Scientist: The target is ribosomal protein L7Ae from Acidaminococcaceae.

Target sequence: MSEKDVAGALGLAQKAGKISSGDLGVKDALSGGKAKLLVIAADASPNTVKELKFLAEKASVPVISCMKRTELGLCIGKAPRAAVAVMDNGFAGLIMKKWNM

Starting antibody Fv: VH: QVQLQESGPGLVKPSETLSLTCTVSGYSISSRYYSGWIRQPPGKGLEWIGSINYNGIAIYNPSLKTRVTISVDTSKNQFSLKLSSVTAADTAVYYCARRGRVGTDESRRLVELRDIWGQGTMVTVSS VL: QSALTQPPSASGSPGQSVTISCTGTSSKYDWWNYYSWYQQHPGKAPKLMIYEDSNRPSGVPDRFSGSKSGNTASLTVSGLQAEDEADYYCSSSKFNFIPVFGGGTKLTVL

Computed backbone of the complex, before any changes:
């Protein structure tokens, strides 16, 4: 697994308008059925991880952990992010493939 | 009720491809479950091979990922395993399984948390 | 080496209690979901004994109990009987979809 390859794929998904980020954006994507993959930062707080894992399991959305919050935000051109939601099956598959490498 | 049944050849020659199918009944494979393959060599422990979700996103055990493909056929309510370039080390009992999860389905019923396994099928790699 | 660590063996006399541990790795990328426990007699398929950390399926005696604290799950078998002699595997998932199995514990009833 290369965090650099995952970061690149997240950047592409952001450029395509297929990323939701920020606390409300991620929760809305999970609850509304739009999220296809959840990426949680390795240094997200335990309470954030617990809450987001529960929402993702309820929505049957796969979850991966990758990068620190600063790196996760940077790869999508944003301030530090505890999590991002990928809203497209194609990009979700690409990111999962890079993460499993 | 819910059943998973493995099928495929019990004997595979070295260097060939091991191919197994899991036929699912009692639920739709396109529902929100994860489908997976596990194996157990004789006298050894359980080894996860890989899983695929309802969206077709697959992930594999890193030790096998160059040789393994898992696919889904929703029209037949089946998922499959292909493992290429087999050797005697791939001799094992192979299980298909459904990953349990928390949540509700479209009918508003609670989804069972328990993993459900097939009975297993022995595959021997031998000349 | 599995990311879920079990002792390779455990033993107890009939009527006693034995606890088998299962500890997940605690690296920054490892967080473990619900633990399950499987019993396997020689030549047989694994049988689910505990799911969701502490739940017993129908037909599993209440002398089998499971618990979790942090990244460590425990299976306790009380009132040991000869038929409890088997291999026991813990299982969990990393994230919500990657199953991992412990290496197994051979339980001997003395």
């Amino acid at each position: 697994m290369s965090e650099k390859d995952v970061a690149g794929a997240l950047g592409l998904a952001q450029k395509a308008g297929k990323i939701s980020s920020g606390d409300l954006g991620v929760k809305d994507a999970l609850s509304g059925g739009k999220a296809k993959l959840l990426v949680i930062a390795a240094d997200a707080s335990p309470n954030t991880v617990k809450e987001l894992k529960f929402l993702a399991e309820k929505a049957s959305v796969p979850v991966i952990s990758c990068m620190k919050r600063t790196e996760l935000g940077l790869c999508i051109g944003k301030a530090p992010r505890a999590a991002v939601a990928v809203m497209d099956n194609g990009f979700a598959g690409l990111i999962m493939k890079k993460w499993n490498m | 009720q819910v059943q998973l049944q493995e099928s495929g050849p019990g004997l595979v020659k070295p260097s060939e491809t091991l191919s197994l199918t899991c036929t699912v009944s009692g639920y739709s494979i396109s529902s929100r479950y994860y489908s997976g393959w596990i194996r157990q060599p004789p006298g050894k422990g359980l080894e996860w091979i890989g899983s695929i979700n309802y969206n077709g996103i697959a992930i594999y055990n890193p030790s096998l990922k160059t040789r393994v493909t898992i696919s889904v056929d929703t029209s037949k309510n089946q998922f499959s395993l292909k493992l290429s370039s087999v050797t005697a080390a791939d001799t094992a009992v192979y299980y298909c399984a459904r990953r349990g999860r928390v949540g509700t389905d479209e009918s508003r019923r609670l989804v069972e948390l328990r993993d459900i396994w097939g009975q297993g099928t022995m595959v021997t790699v031998s000349s | 080496q599995s990311a879920l660590t079990q002792p390779p063996s455990a033993s107890g006399s009939p009527g006693q209690s034995v606890t088998i541990s299962c500890t997940g790795t605690s690296s920054k990328y490892d967080w473990w979901n619900y633990y399950s426990w499987y019993q396997q007699h020689p030549g047989k398929a694994p049988k689910l004994m505990i799911y969701e950390d502490s739940n017993r399926p129908s037909g599993v005696p209440d002398r089998f109990s499971g618990s979790k604290s942090g990244n460590t799950a425990s299976l306790t078998v009380s009132g040991l009987q000869a038929e409890d002699e088997a291999d026991y595997y813990c299982s969990s998932s990393k994230f919500n979809f990657i199953p991992v199995f412990g290496g197994g514990t051979k339980l001997t009833v003395l």

Colleague: The structures and binding effects here may be plausible, but all are computed rather than measured.

Scientist: Numbering each chain sequentially, what do heavy-chain R32V and light-chain F97E do?

Colleague: Computed binding goes down. Heavy-chain Arg32 only grazes the target, but light-chain Phe97 rests on target Pro62, Ile64 and Met96, a greasy patch that probably suits glutamate poorly. The variant has no reliable pose, so its contacts are unknown.

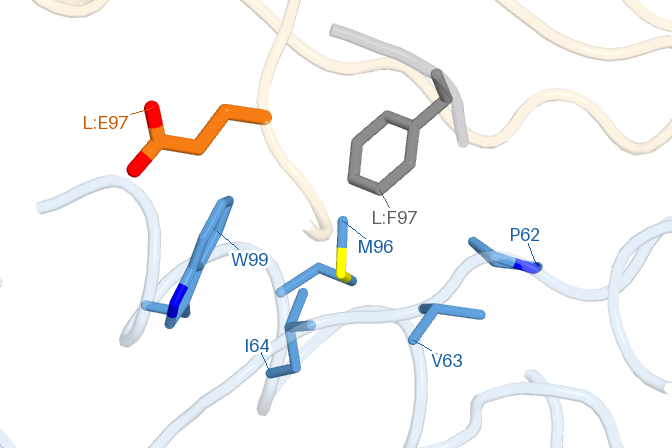
Light-chain F97E on the earlier pose near target Pro62, Ile64 and Met96, with the old side chain gray, the new orange and the target blue. The close-ups each come from a single predicted structure, whose polar contacts are dashed; a bond that most other predictions lack is treated as absent in the text.

Scientist: What about heavy-chain Y60R with light-chain Y29L?

Colleague: That pair ranks lower and cannot be placed confidently. Heavy-chain Tyr60 skims target Asn100, while light-chain Tyr29 hydrogen-bonds to target Glu3 and lies against Ala42, Ser65 and Cys66. Losing that ring may matter, though the substitutions cannot be separated.

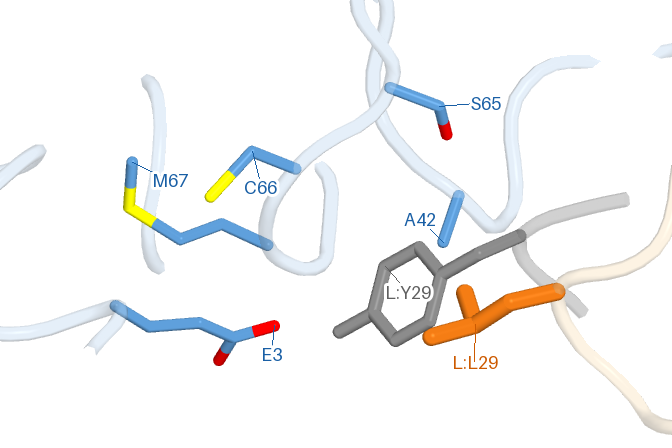
Light-chain Y29L on the earlier pose, near target Glu3, Ala42, Ser65 and Cys66.

Scientist: And heavy-chain R32E and Y60M?

Colleague: Computed binding drops, with no dependable pose. Both original residues are peripheral, Arg32 beside target Lys58 to Ser60 and Tyr60 beside target Asn100, so their contacts don't explain the loss.

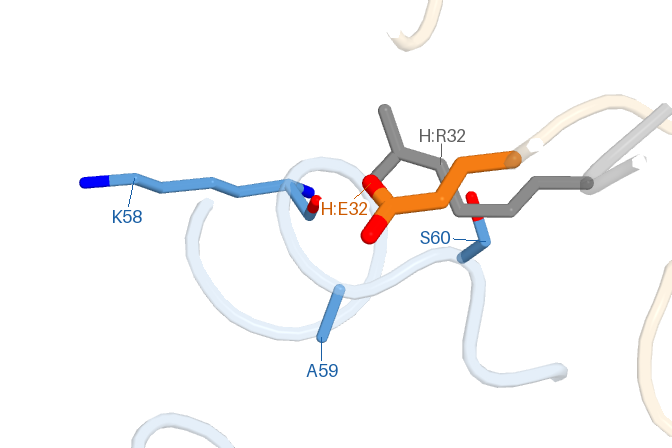
Heavy-chain R32E beside target Lys58, Ala59 and Ser60.

Scientist: How do light-chain W31M, F95L and N96Y fare?

Colleague: They rank lower, and the pose is uncertain. Light-chain Trp31 and Phe95 cover a largely hydrophobic target surface around Val63, and light-chain Asn96 hydrogen-bonds to the backbone of target Val61 and Val63. Removing two rings and a polar anchor together plausibly disrupts that fit.

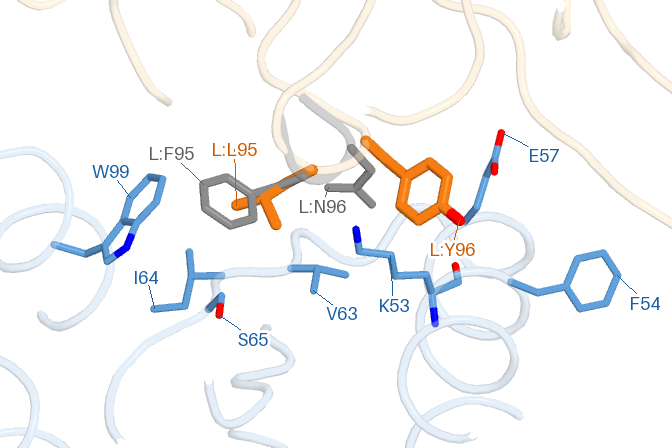
Light-chain N96Y and F95L near target Lys53, Val63, Ile64 and Trp99.

Scientist: Suppose the heavy chain takes Y34M and N53R.

Colleague: Computed binding falls, and no convincing pose emerges. Tyr34 in CDR-H1 and Asn53 in CDR-H2 both just reach target Pro62. Long, flexible replacements may fit badly there, but such faint contacts offer little explanation.

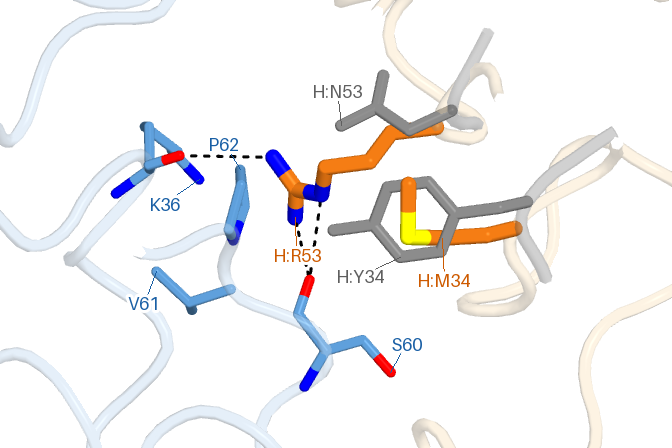
Heavy-chain N53R and Y34M near target Ser60, Val61 and Pro62.

Scientist: What comes of heavy-chain V111T with light-chain Y29F and I98Y?

Colleague: Computed binding goes up sharply, and this becomes the working design. Heavy-chain Thr111 brushes target Phe54 and Lys58. Light-chain Phe29 keeps only target Ala42, lacking the hydroxyl for Glu3, and light-chain Tyr98 gives up isoleucine's contact with target Trp99.

The gain may come from resettling elsewhere. Heavy-chain Tyr34 now hydrogen-bonds to the target's Val61 backbone, heavy-chain Arg101 meets target Phe54, and light-chain Trp31 shifts toward target Pro46. No single substitution can be credited.

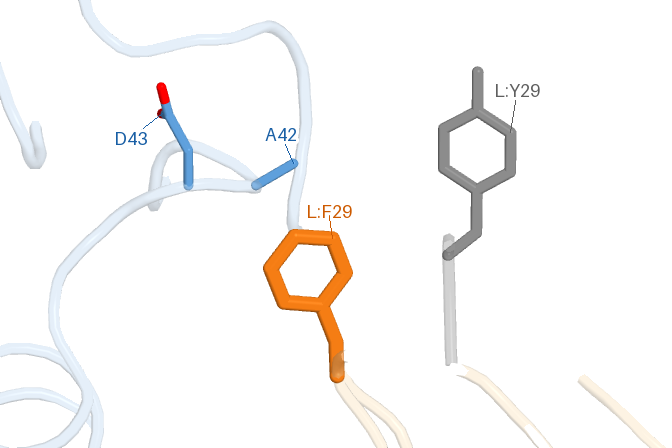
Light-chain Y29F near target Ala42 and Asp43, with the old binder laid onto the new pose.

Scientist: From there, what about heavy-chain R108E with light-chain F29I and N96P?

Colleague: The variant ranks far lower. Light-chain Pro96 gains target Ile64, Ser65 and Trp99, but light-chain Ile29 loses Ala42 and heavy-chain Glu108 loses a faint touch on Lys58. Heavy-chain Arg101 also leaves target Phe54, and light-chain Phe95 leaves Ile64. The rigid proline may reshape its loop at a neighbor's expense.

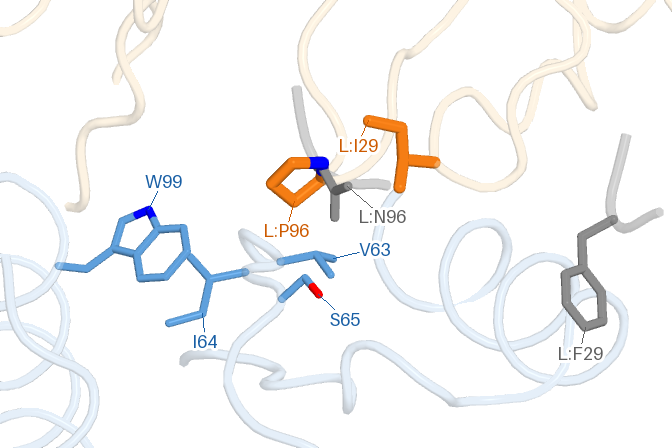
Light-chain N96P and F29I with target Val63, Ile64, Ser65 and Trp99, the old binder laid onto the new pose.

Scientist: Take heavy-chain N53Y and Y60I with light-chain S93R.

Colleague: Computed binding goes down steeply, with no trustworthy pose. In the working design, heavy-chain Asn53 hydrogen-bonds to the target's Ser60 backbone, which bulky tyrosine may not manage. Light-chain Arg93 could put positive charge beside target Lys53. Heavy-chain Tyr60 makes little contact.

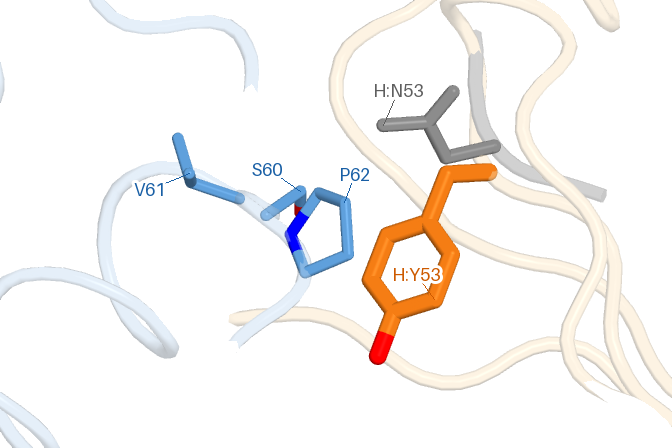
Heavy-chain N53Y beside target Ser60, Val61 and Pro62.

Scientist: And heavy-chain I59L with light-chain W31D and Y34E?

Colleague: These rank much lower. Heavy-chain Leu59 still meets target Met96, but light-chain Asp31 loses tryptophan's hold on Pro46 and Val49, and light-chain Glu34 loses tyrosine's on Lys53. Small acids seem poor substitutes for broad rings along this helix, even with a new salt bridge from heavy-chain Arg101 to target Glu57.

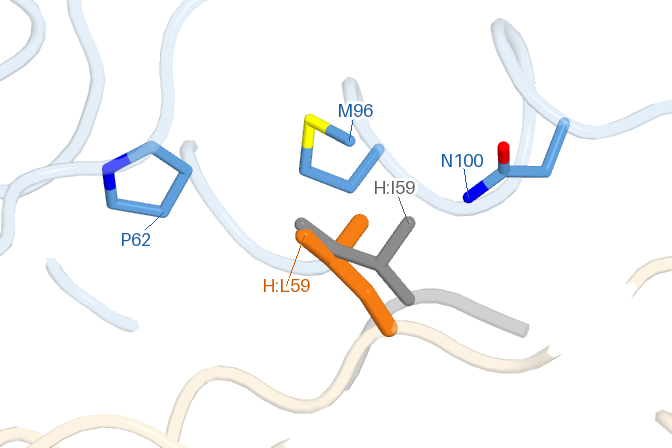
Heavy-chain I59L near target Pro62, Met96 and Asn100.

Scientist: What happens with heavy-chain Y54L and light-chain F95E?

Colleague: There is a large drop in computed binding, and the pose is unresolved. Heavy-chain Tyr54 lies on target Ala59 and Ser60 and bonds to the Ala59 backbone, which leucine's side chain cannot do. Light-chain Phe95 covers the target strand from Val63 to Ser65, where burying a charge is probably costly.

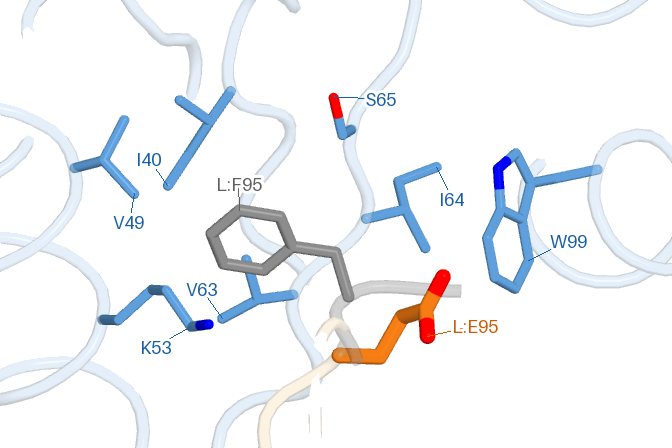
Light-chain F95E near target Ile40, Val63, Ile64 and Ser65.

Scientist: How about light-chain Y34L, F95M and N96D?

Colleague: They rank far lower, with no firm placement. The light chain gives up Tyr34's ring against target Lys53 and Phe95's against the strand, while its Asn96 hardly reaches target Val63. Leucine and methionine remain hydrophobic, so flat shape may matter too, although the added charge confounds that reading.

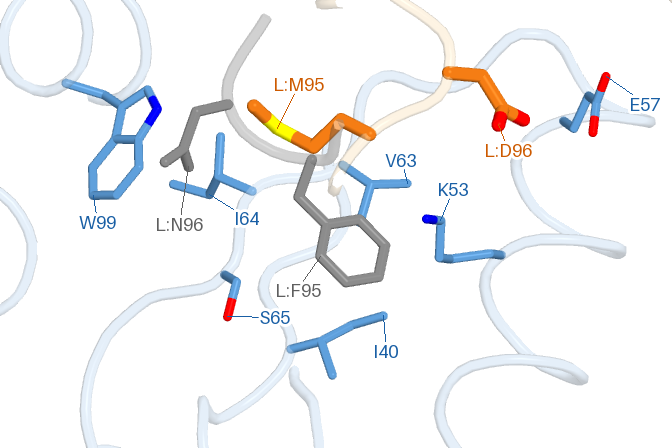
Light-chain F95M and N96D near target Lys53, Val63, Ile64 and Ser65.

Scientist: Consider heavy-chain Y34I and I59N with light-chain F97N.

Colleague: Computed binding falls a long way, without a credible pose. Isoleucine cannot reproduce heavy-chain Tyr34's hydrogen bond to the target's Val61 backbone, and heavy-chain Asn59 puts a polar group where isoleucine meets target Met96. Light-chain Phe97 has no stable contact in the working design, leaving its part unclear.

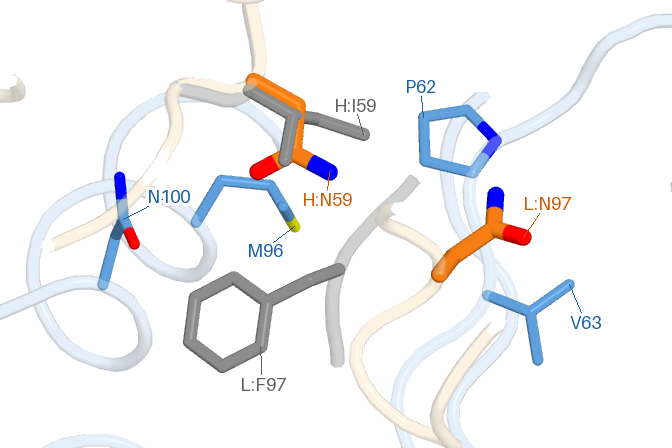
Light-chain F97N and heavy-chain I59N on the earlier pose, near target Pro62, Val63 and Met96.

Scientist: What do heavy-chain Y54V and light-chain F95D give?

Colleague: A much lower rank, and no settled pose. Heavy-chain Tyr54's bond to target Ala59 is again impossible, and an acid replaces the light-chain ring on target Val63 to Ser65. Either could be responsible.

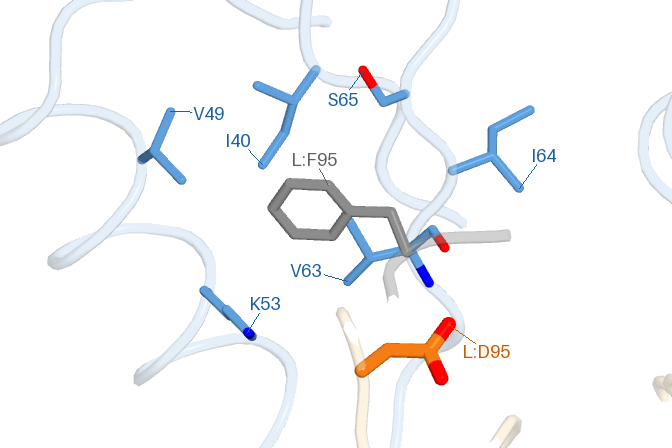
Light-chain F95D on the earlier pose, near target Val63, Ile64 and Ser65.

Scientist: And heavy-chain Y34F with R101Y?

Colleague: Computed binding rises greatly, making this the working design. Heavy-chain Phe34 gives up the hydrogen bond but spreads across target Ser60, Val61 and Pro62, suggesting the ring matters more than the hydroxyl. Heavy-chain Tyr101 lies along target Glu57 and Lys58, where arginine met Phe54 and Lys58, and may benefit from shedding positive charge beside lysine.

Light-chain Tyr34 gains target Lys50 and Phe54, and light-chain Ser93 bonds to Lys53, while heavy-chain Tyr54 and Lys65 lose their hydrogen bonds to the target. The two substitutions share the credit.

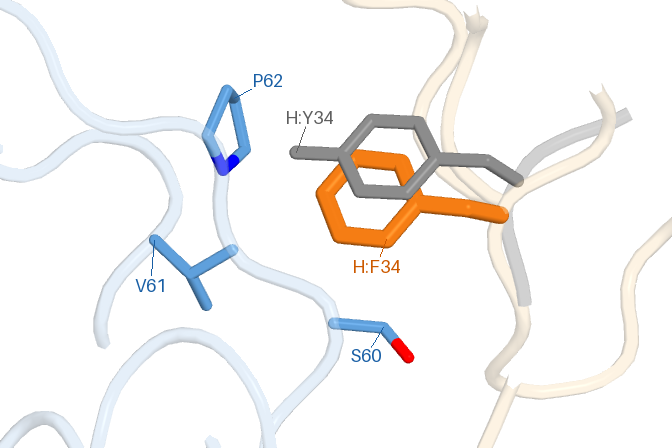
Heavy-chain Y34F against target Ser60, Val61 and Pro62.

Scientist: What follows from heavy-chain R32S, F34I and R99K?

Colleague: The design ranks far lower, and its pose shifts. Heavy-chain Ser32 keeps a backbone bond to target Ser60 but loses arginine's bond to the Lys58 backbone. Heavy-chain Ile34 reaches only Ser60, and heavy-chain Lys99 drops arginine's salt bridge to target Glu57. Keeping the charge may not suffice without arginine's reach and geometry.

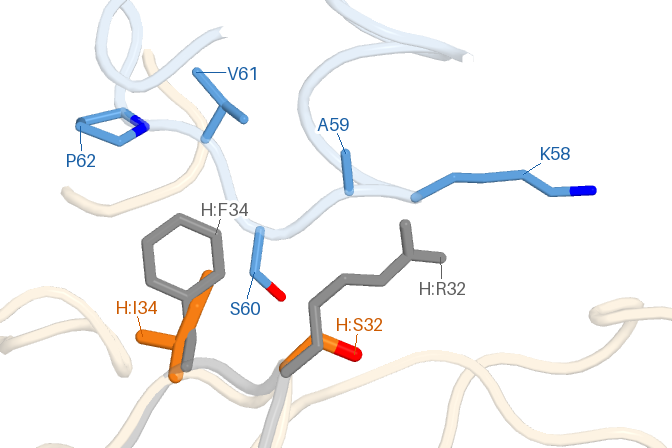
Heavy-chain R32S and F34I beside target Lys58 through Pro62.

Scientist: What about heavy-chain L110K and light-chain W32Y?

Colleague: Computed binding is essentially unchanged, so the working design stays. Neither position holds a lasting target contact before or after, which probably explains the tolerance.

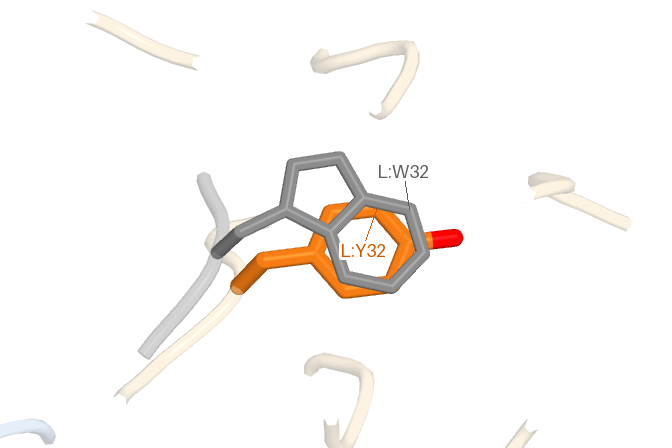
Light-chain W32Y, with no target residue close enough to draw.

Scientist: And heavy-chain F34W and I59L with light-chain N33D?

Colleague: They rank about level and aren't carried forward. Heavy-chain Trp34 covers the same three target residues as phenylalanine, and heavy-chain Leu59 picks up target Pro62. Light-chain Asp33 leaves target Lys50 and only skims Lys53, while light-chain Ser93 loses its bond there. Gains and losses may cancel.

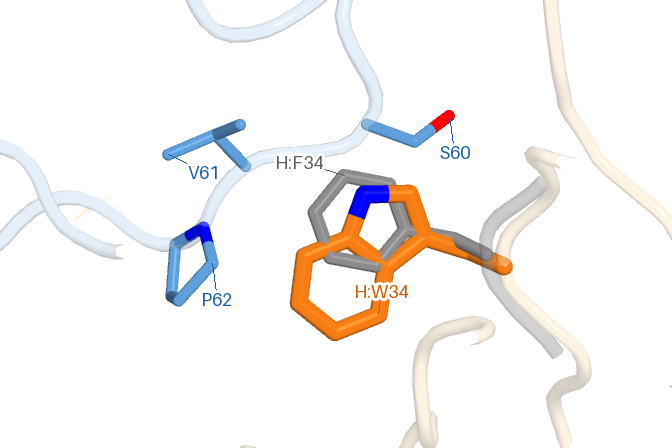
Heavy-chain F34W against target Ser60, Val61 and Pro62.

Scientist: How do heavy-chain F34I and light-chain W31V do?

Colleague: Computed binding goes down. Light-chain Val31 retains target Pro46 and adds Val49, whereas heavy-chain Ile34 again loses Val61 and Pro62. That points toward the missing heavy-chain ring, without isolating it.

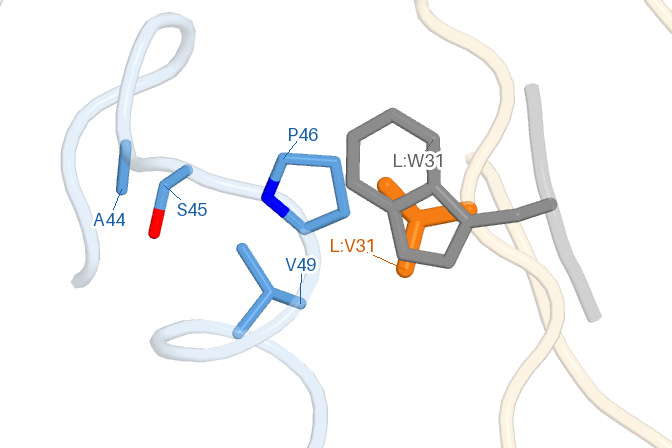
Light-chain W31V near target Pro46 and Val49.

Scientist: Which design ranks highest overall?

Colleague: The one carrying heavy-chain Y34F, R101Y and V111T with light-chain Y29F and I98Y. Its computed binding is far above the start's, and its predicted interface is confident.

Final sequence: VH: QVQLQESGPGLVKPSETLSLTCTVSGYSISSRYFSGWIRQPPGKGLEWIGSINYNGIAIYNPSLKTRVTISVDTSKNQFSLKLSSVTAADTAVYYCARRGYVGTDESRRLTELRDIWGQGTMVTVSS VL: QSALTQPPSASGSPGQSVTISCTGTSSKFDWWNYYSWYQQHPGKAPKLMIYEDSNRPSGVPDRFSGSKSGNTASLTVSGLQAEDEADYYCSSSKFNFYPVFGGGTKLTVL

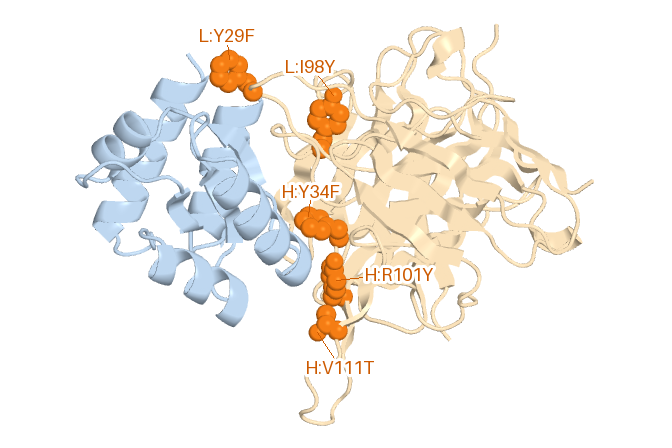
The final complex, with the target pale blue, the binder pale orange and side chains that differ from the start as orange spheres.

Scientist: What does this target want from a binder?

Colleague: The predictions favor aromatic rings supported by a few polar anchors. Heavy-chain position 34 suits a ring over target Ser60 to Pro62: phenylalanine, or apparently tryptophan. Heavy-chain Tyr54 adjoins Ser60, and Tyr101 lies along target Glu57 and Lys58. The heavy-chain anchors are Arg99, paired with target Glu57, and Arg32 and Asn53, bonded to the target backbone.

On the light chain, Tyr34 covers target Lys50 and Phe54, Ser93 bonds to Lys53, and position 31 seems to need a nonpolar group at Pro46. In the final pose, light-chain Phe95 sits on target Ala42 and Val49, while light-chain Phe97 spans Ile40, Val49, Lys53 and Val63 to Ser65.

The predictions discourage acids at light-chain positions 31, 34, 95 and 97, and non-aromatic replacements at heavy-chain positions 34 and 54. Since every round combines substitutions, each preference remains an inference.